# Mutating a minibinder against a TusE/DsrC/DsvC sulfur relay protein

Our target was a TusE/DsrC/DsvC family sulfur relay protein from Gammaproteobacteria.

Target sequence: MMNENAEDRALVRQVLGLGGNLDQLDPWDEEVARRKAAEEGLELTEDHWTVLHFLRAQYDAHGDELKATKLIRELSERFKDKGGKKYLYELFPKGPISQGSRIAGIPAPEGADDPHFGSVH

Starting binder sequence: SLLSGRPLNKRERRAQREGAYMAYAWYRQGRSNAEILRLLRRAGHSRESARLQLKAARIMARWAAQ

Both the structures and the effects of the mutations were inferred from computer predictions rather than measured.

## Q16M and A25G

We began with Q16M and A25G, both in the binder's first helix, and got a better predicted binder. Methionine lay against the target's Val15, as glutamine had, and its greasier side chain may have suited that valine better. Position 25 made no lasting contact either way. The binder also shifted on the target, so we could not credit either mutation alone. This design became the current lead.

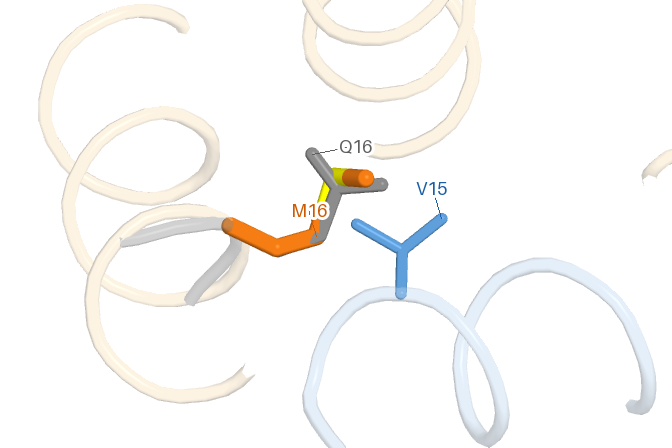
Q16M beside the target's Val15, with the old binder laid onto the new pose, the old side chain in gray, the new one in orange and the target in blue. Only one of the repeated predictions is pictured each time, with dashes for its possible hydrogen bonds; the text follows the consensus of the predictions, so the two can differ.

## R13A and R17W

In the same helix, R13A with R17W lowered predicted affinity. The binder's Arg13 had rested on the target's Gln24, while Arg17 had lain against the target's Leu16 and hydrogen-bonded to its backbone. The variant could not be placed reliably. Perhaps alanine lacked the reach, or tryptophan the flexibility, of arginine. We kept neither.

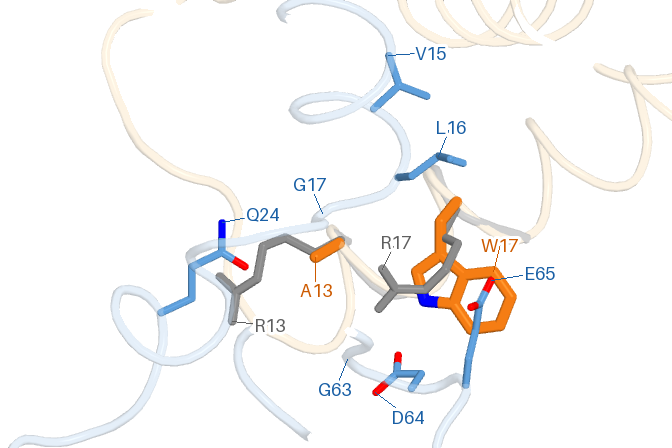
R13A and R17W laid onto the earlier pose, near the target's Leu16, Gln24 and Glu65.

## R13M and A20G

The next step, R13M with A20G, gave a poorer predicted binder and was dropped. Besides replacing the arginine next to the target's Gln24, it removed a methyl group that had grazed the target's Val15 and Leu16. No dependable binding arrangement emerged. Losing the charge could have mattered, and glycine could have loosened the first helix.

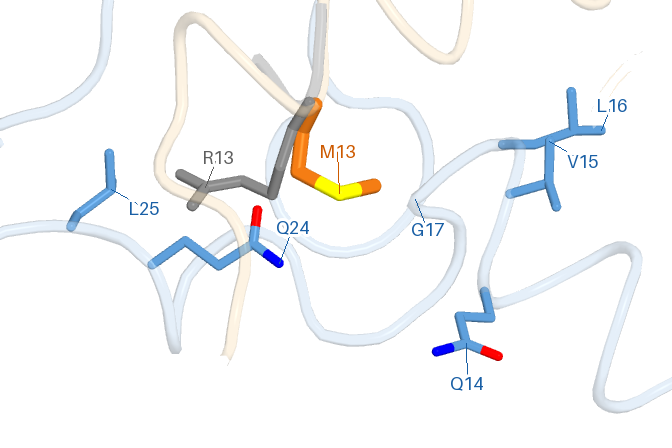
R13M laid onto the earlier pose, near the target's Gly17, Gln24 and Leu25.

## L2M and A20V

Pairing L2M in the binder's opening loop with A20V was predicted to weaken binding. Leu2 had leaned on the target's Leu11, and Ala20 had only brushed the target's Val15 and Leu16. A branched valine may have crowded that spot, but the variant's placement was too uncertain to tell. The current lead stood.

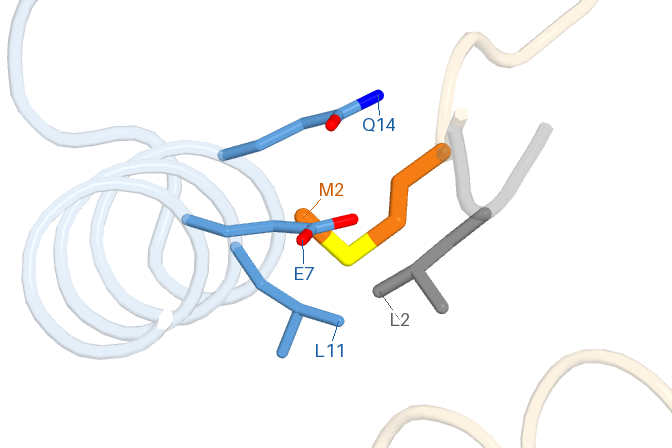
L2M with the target's Glu7, Leu11 and Gln14.

## K10N and M16R

Then came K10N and M16R in the first helix, and predicted affinity was higher. What had changed? Lys10 had lacked a steady partner, whereas Asn10 hydrogen-bonded to the target's His62 backbone, Asp64 and Glu65. Arg16 preserved the contact with the target's Val15 and added a hydrogen bond to the neighbouring Gln14 backbone.

A short amide plausibly suited that polar patch, while arginine offered both a nonpolar stem and a polar tip. The binder's Ser1, Leu2 and Pro7 also gained contacts, with the target's Gln14, Ala10 and Gln24 respectively. Both mutations were carried forward, their separate contributions unknown.

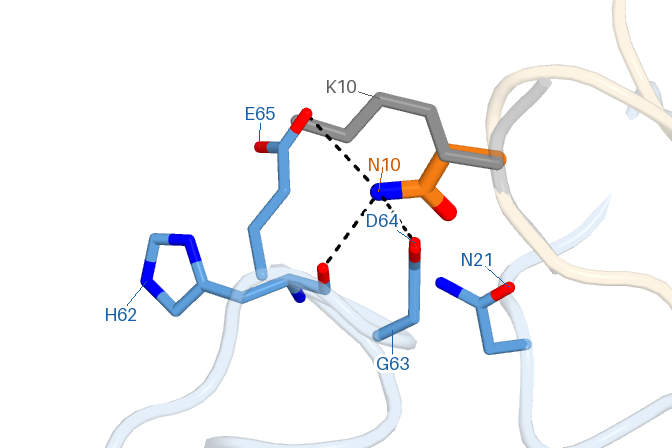
K10N near the target's His62, Asp64 and Glu65, with the old binder laid onto the new pose.

## L2Y and A56Q

With L2Y in the opening loop and A56Q in the third helix, we had a far poorer predicted binder. Leu2 had touched the target's Ala10 and made a backbone hydrogen bond to its Gln14, while Ala56 had nestled against the target's Val12 and Val15. Glutamine may have been too large and polar for those valines, though the tyrosine could also have contributed. The variant had no trustworthy pose and was set aside.

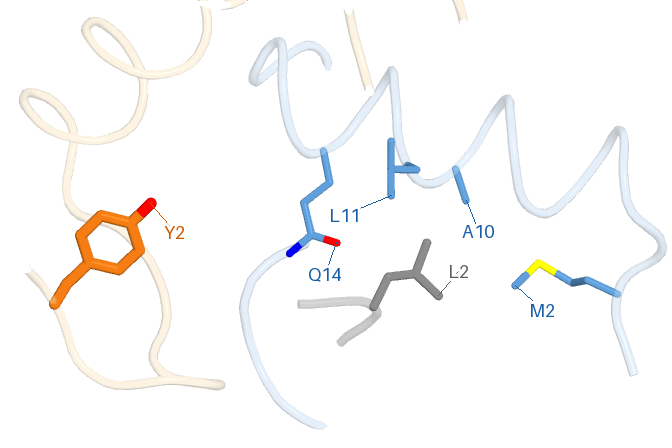
L2Y laid onto the earlier pose, near the target's Ala10, Leu11 and Gln14.

## R13L and R17Y

Together, R13L and R17Y were predicted to weaken binding greatly. By now the binder's Arg13 was hydrogen-bonding to the target's Asn21 and Gly19 backbone, and Arg17 still held the backbone of the target's Leu16. Leucine's side chain could make no such bonds, and tyrosine had a very different shape, which might explain why no clear complex emerged. Both arginines stayed.

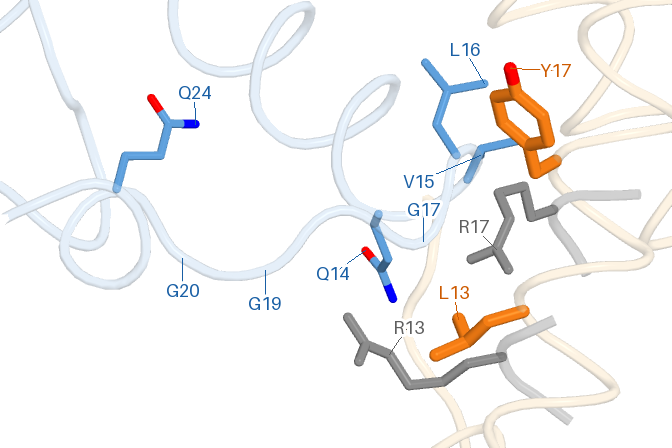
R13L and R17Y with the target's Leu16, Gly17, Gly19 and Gln24.

## S1K and M60K

After S1K and M60K, predicted affinity was much lower. At the chain's tip, position 1 lost its hydrogen bond to the target's Gln14. In the third helix, Met60 had covered the target's Val12 and Leu16; lysine kept Leu16, left Val12 and formed a salt bridge with the target's Asp60.

The binder shifted, gaining contacts around that leucine while its own Leu2 and Pro7 lost packing partners. Apparently the salt bridge did not make up for the losses, and we retained neither lysine.

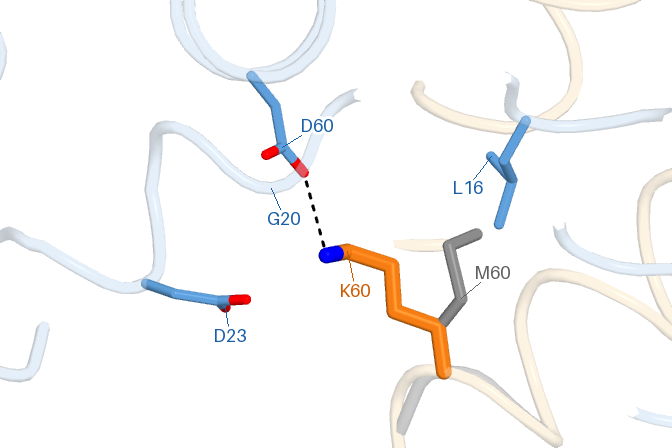
M60K near the target's Leu16 and Asp60, with the old binder laid onto the new pose.

## N9T

A single mutation just before the first helix, N9T, produced a far better predicted binder. Threonine sat against the target's Asp64, just as asparagine had. Meanwhile, the binder's Ser1 lost its hydrogen bond to the target's Gln14, and Asn10 lost its packing against Asp64. So the contacts did not explain the gain. Threonine may have helped organize the start of the helix, and it joined the current lead.

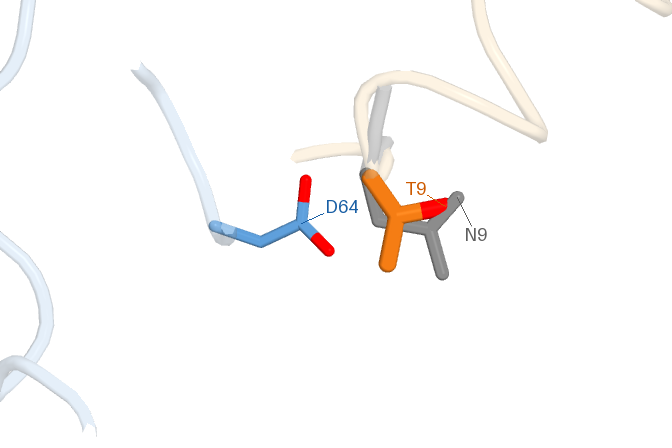
N9T beside the target's Asp64.

## P7T, R13Y, R62Y and W63K

This step combined P7T, R13Y, R62Y and W63K, and predicted affinity fell steeply. The binder's Pro7 had lain on the target's Gln24 and Leu25, near the hydrogen bonds made by the binder's Arg13. On the third helix, Arg62 had formed a salt bridge with the target's Asp8, and Trp63 had spread across the target's Asp8, Arg9 and Val12. With both regions altered and no reliable pose, we could single out no mutation. All were dropped.

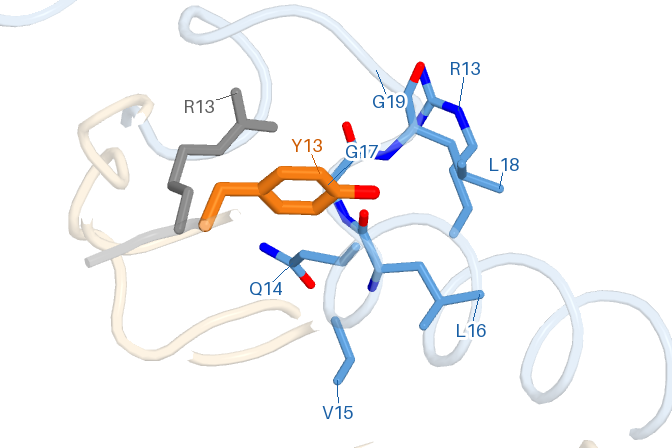
The binder's R13Y laid onto the earlier pose, near the target's Leu16, Gly17 and Gly19.

## I59R

On its own, I59R in the third helix made a much poorer predicted binder. Ile59 had fitted against the target's Asp8 and Val12. You might have expected arginine to pair with that aspartate, but the variant found no convincing placement. A long, charged side chain probably sat badly beside the valine. We kept isoleucine.

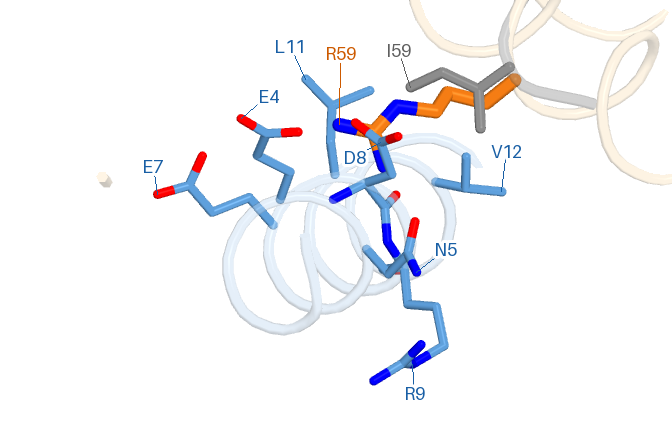
I59R laid onto the earlier pose, near the target's Asp8, Leu11 and Val12.

## A50S

Earlier in that helix, A50S left predicted affinity about the same. Neither alanine nor serine engaged the target consistently, so the added hydroxyl presumably had little to offer. The mutation was not carried forward.

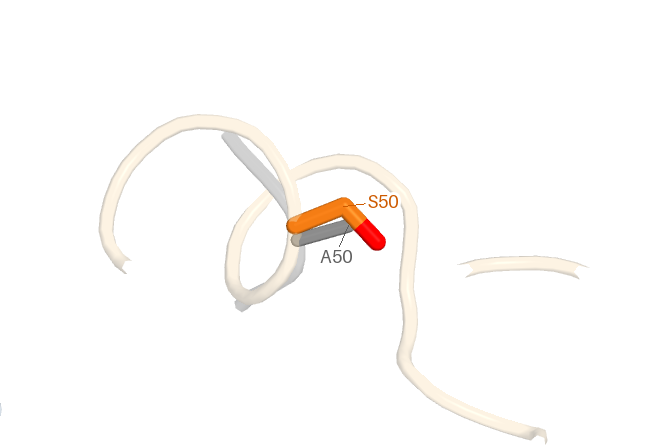
A50S, with no target residue close enough to be drawn.

## N10K, R16Q, N33I and A50S

The combination of N10K, R16Q, N33I and A50S was predicted to weaken binding sharply and was discarded. Lys10 still touched the target's Glu65 but lacked asparagine's hydrogen bonds to His62 and Asp64. Gln16 stayed on the target's Val15 but lost the bond to its Gln14 backbone. The binder's Pro7, Leu8 and Thr9 lost contacts too. Since positions 33 and 50 had no steady target partners, the reversions at 10 and 16 were the likelier cause.

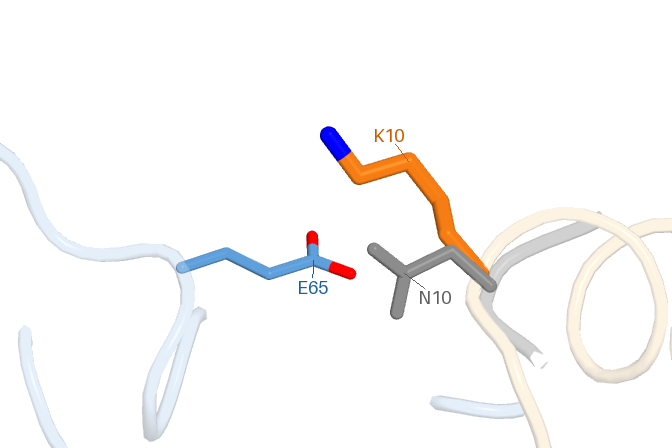
N10K beside the target's Glu65, with the old binder laid onto the new pose.

## G5R, M22R, R31Y and R42E

Next, G5R, M22R, R31Y and R42E were together predicted to strengthen binding. Positions 5 and 31 lay in the binder's loops, 22 in its first helix and 42 in its second. None held a persistent target contact before or after, so the contacts gave us no explanation. An effect on the fold or on charge distribution was possible. All four entered the current lead.

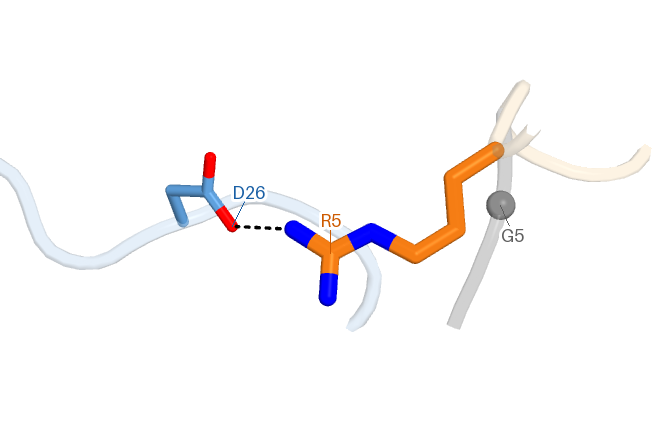
G5R with the target's Asp26.

## W63Y

Near the binder's far end, W63Y made little difference to predicted affinity. Tyrosine gave up tryptophan's packing against the target's Asp8, Arg9 and Val12, and instead hydrogen-bonded to the target's Asn5. The trade seemed roughly even, and Trp63 remained.

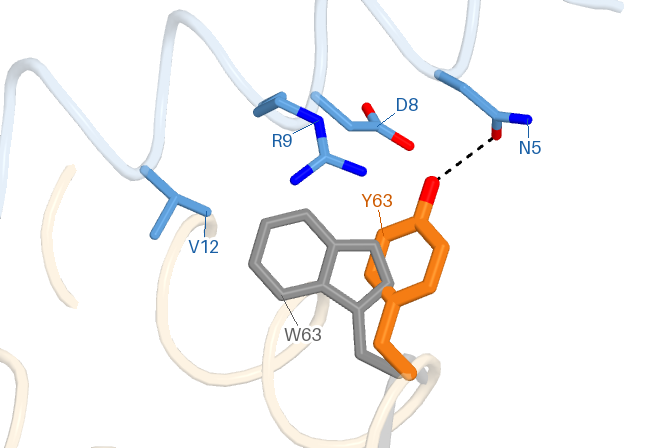
W63Y with the target's Asn5, Asp8, Arg9 and Val12.

## R13I and I59F

Combining R13I with I59F gave a far poorer predicted binder, which we did not keep. Isoleucine at 13 could not reproduce arginine's hydrogen bonds to the target's Gly19 and Asn21. Phenylalanine at 59 was still hydrophobic, but perhaps too bulky against the target's Asp8 and Val12. Without a credible pose, both explanations remained open.

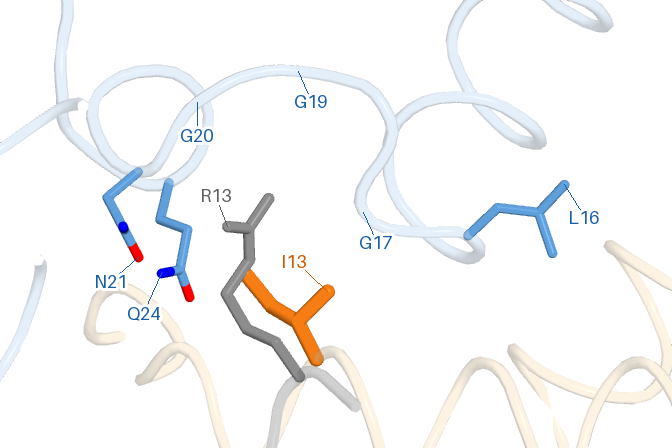
R13I laid onto the earlier pose, near the target's Gly19, Asn21 and Gln24.

## I59A

And I59A alone? Predicted affinity was lower. Alanine still reached the target's Asp8 but no longer its Val12, and the binder's neighbouring Met60 came away from the target's Leu16. Taken with the arginine result, this suggested that position 59 needed enough nonpolar bulk to cover the valine. Isoleucine stayed.

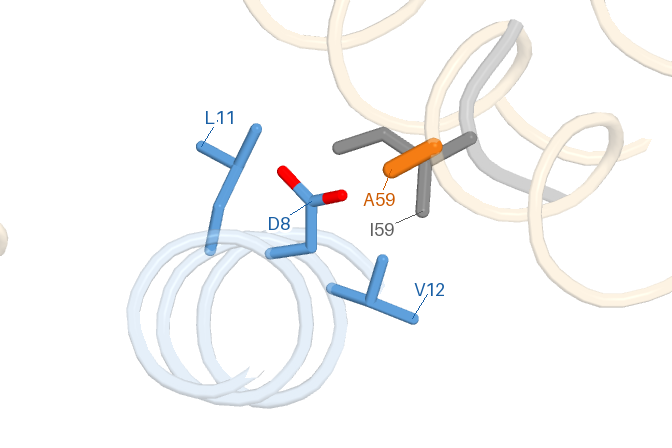
I59A with the target's Asp8, Leu11 and Val12.

## R17P and Q53P

With R17P in the first helix and Q53P in the third, predicted affinity was far lower. Pro17 still touched the target's Leu16 but lost the hydrogen bond to its backbone, while position 53 only skimmed the target's Val15 either way. The binder moved, gaining contacts with the target's Asp64 as its opening loop let go of the target's Gln24 and Leu25. The prolines may also have distorted the helices, and neither was kept.

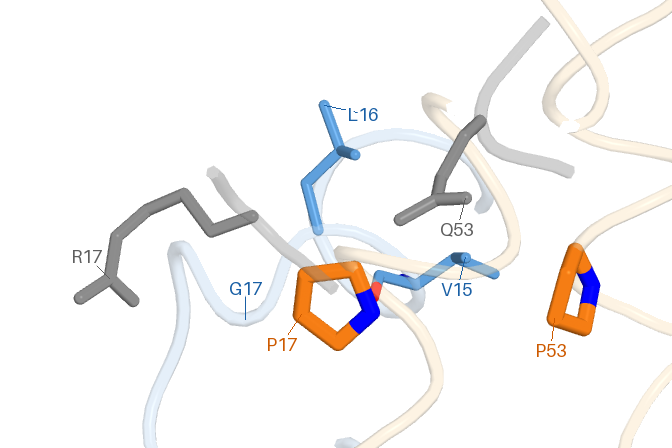
R17P and Q53P with the target's Val15, Leu16 and Gly17.

## L52Y and R62H

In the third helix, L52Y with R62H yielded a comparable predicted binder. Leu52 had only grazed the target's Leu11 and Val15, whereas tyrosine settled onto Leu11. Histidine at 62 exchanged the salt bridge with the target's Asp8 for packing and a backbone hydrogen bond at the target's Met2, and the binder's Trp63 also left Asp8. Gains and losses may have cancelled, and the current lead was unchanged.

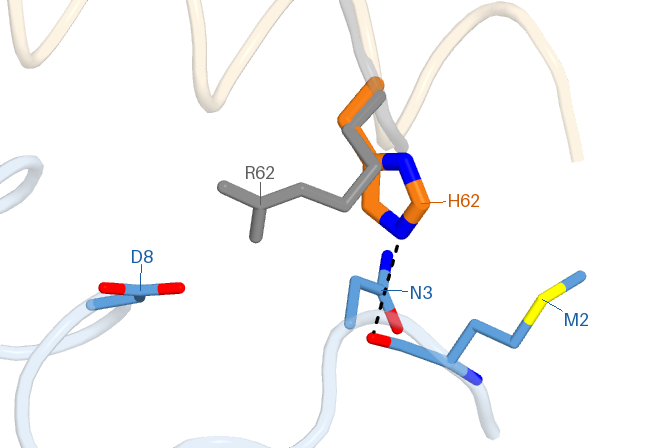
R62H with the target's Met2, Asn3 and Asp8.

## The resulting design

The best design overall came from the step that introduced G5R, M22R, R31Y and R42E. Relative to the start, it also carried N9T, K10N, Q16R and A25G. It was a far better predicted binder than the starting design, with a confidently modelled interface.

Final binder sequence: SLLSRRPLTNRERRARREGAYRAYGWYRQGYSNAEILRLLREAGHSRESARLQLKAARIMARWAAQ

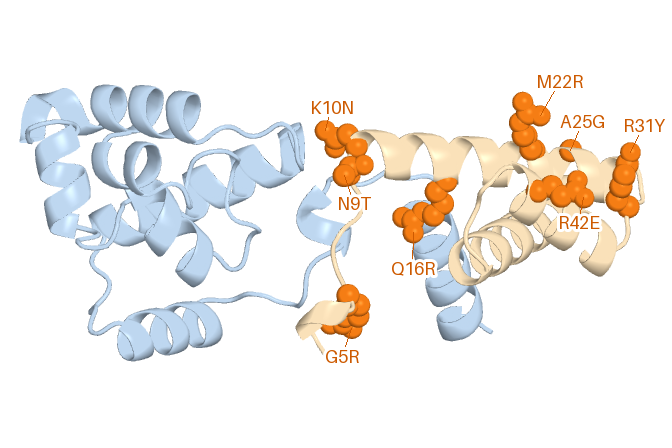
The whole final complex, with the target in pale blue, the binder in pale orange and the side chains that differ from the start as orange spheres.

## What the predictions favored

So what did this target want? Along its loops and helix ends, the predictions favored hydrogen bonds from the binder's first helix, often to the target's backbone. That meant a short amide at 10 for the target's Asn21, His62 and Asp64, and long donors, here arginines, at 13 for Gly19 and Asn21, at 16 for Gln14 and at 17 for Leu16. In the binder's opening loop, Pro7 and the Leu8 backbone held the target's Gln24, and threonine at 9 gave the only gain traceable to a single mutation.

Against the target's Val12, Val15 and Leu16, the predictions favored fitted nonpolar side chains on the third helix: a small alanine at 56, a larger isoleucine at 59 and methionine at 60. Of these, only 59 was tested alone. The edge was more forgiving, accepting tyrosine at 63, or histidine at 62 alongside tyrosine at 52.

The predictions argued against putting arginine at 59 or shrinking that side chain. With less certainty, because the mutations came in groups, they also argued against replacing the binder's Arg13 or Arg17, putting polar or charged side chains at 56 or 60, and introducing prolines into the contacting helices.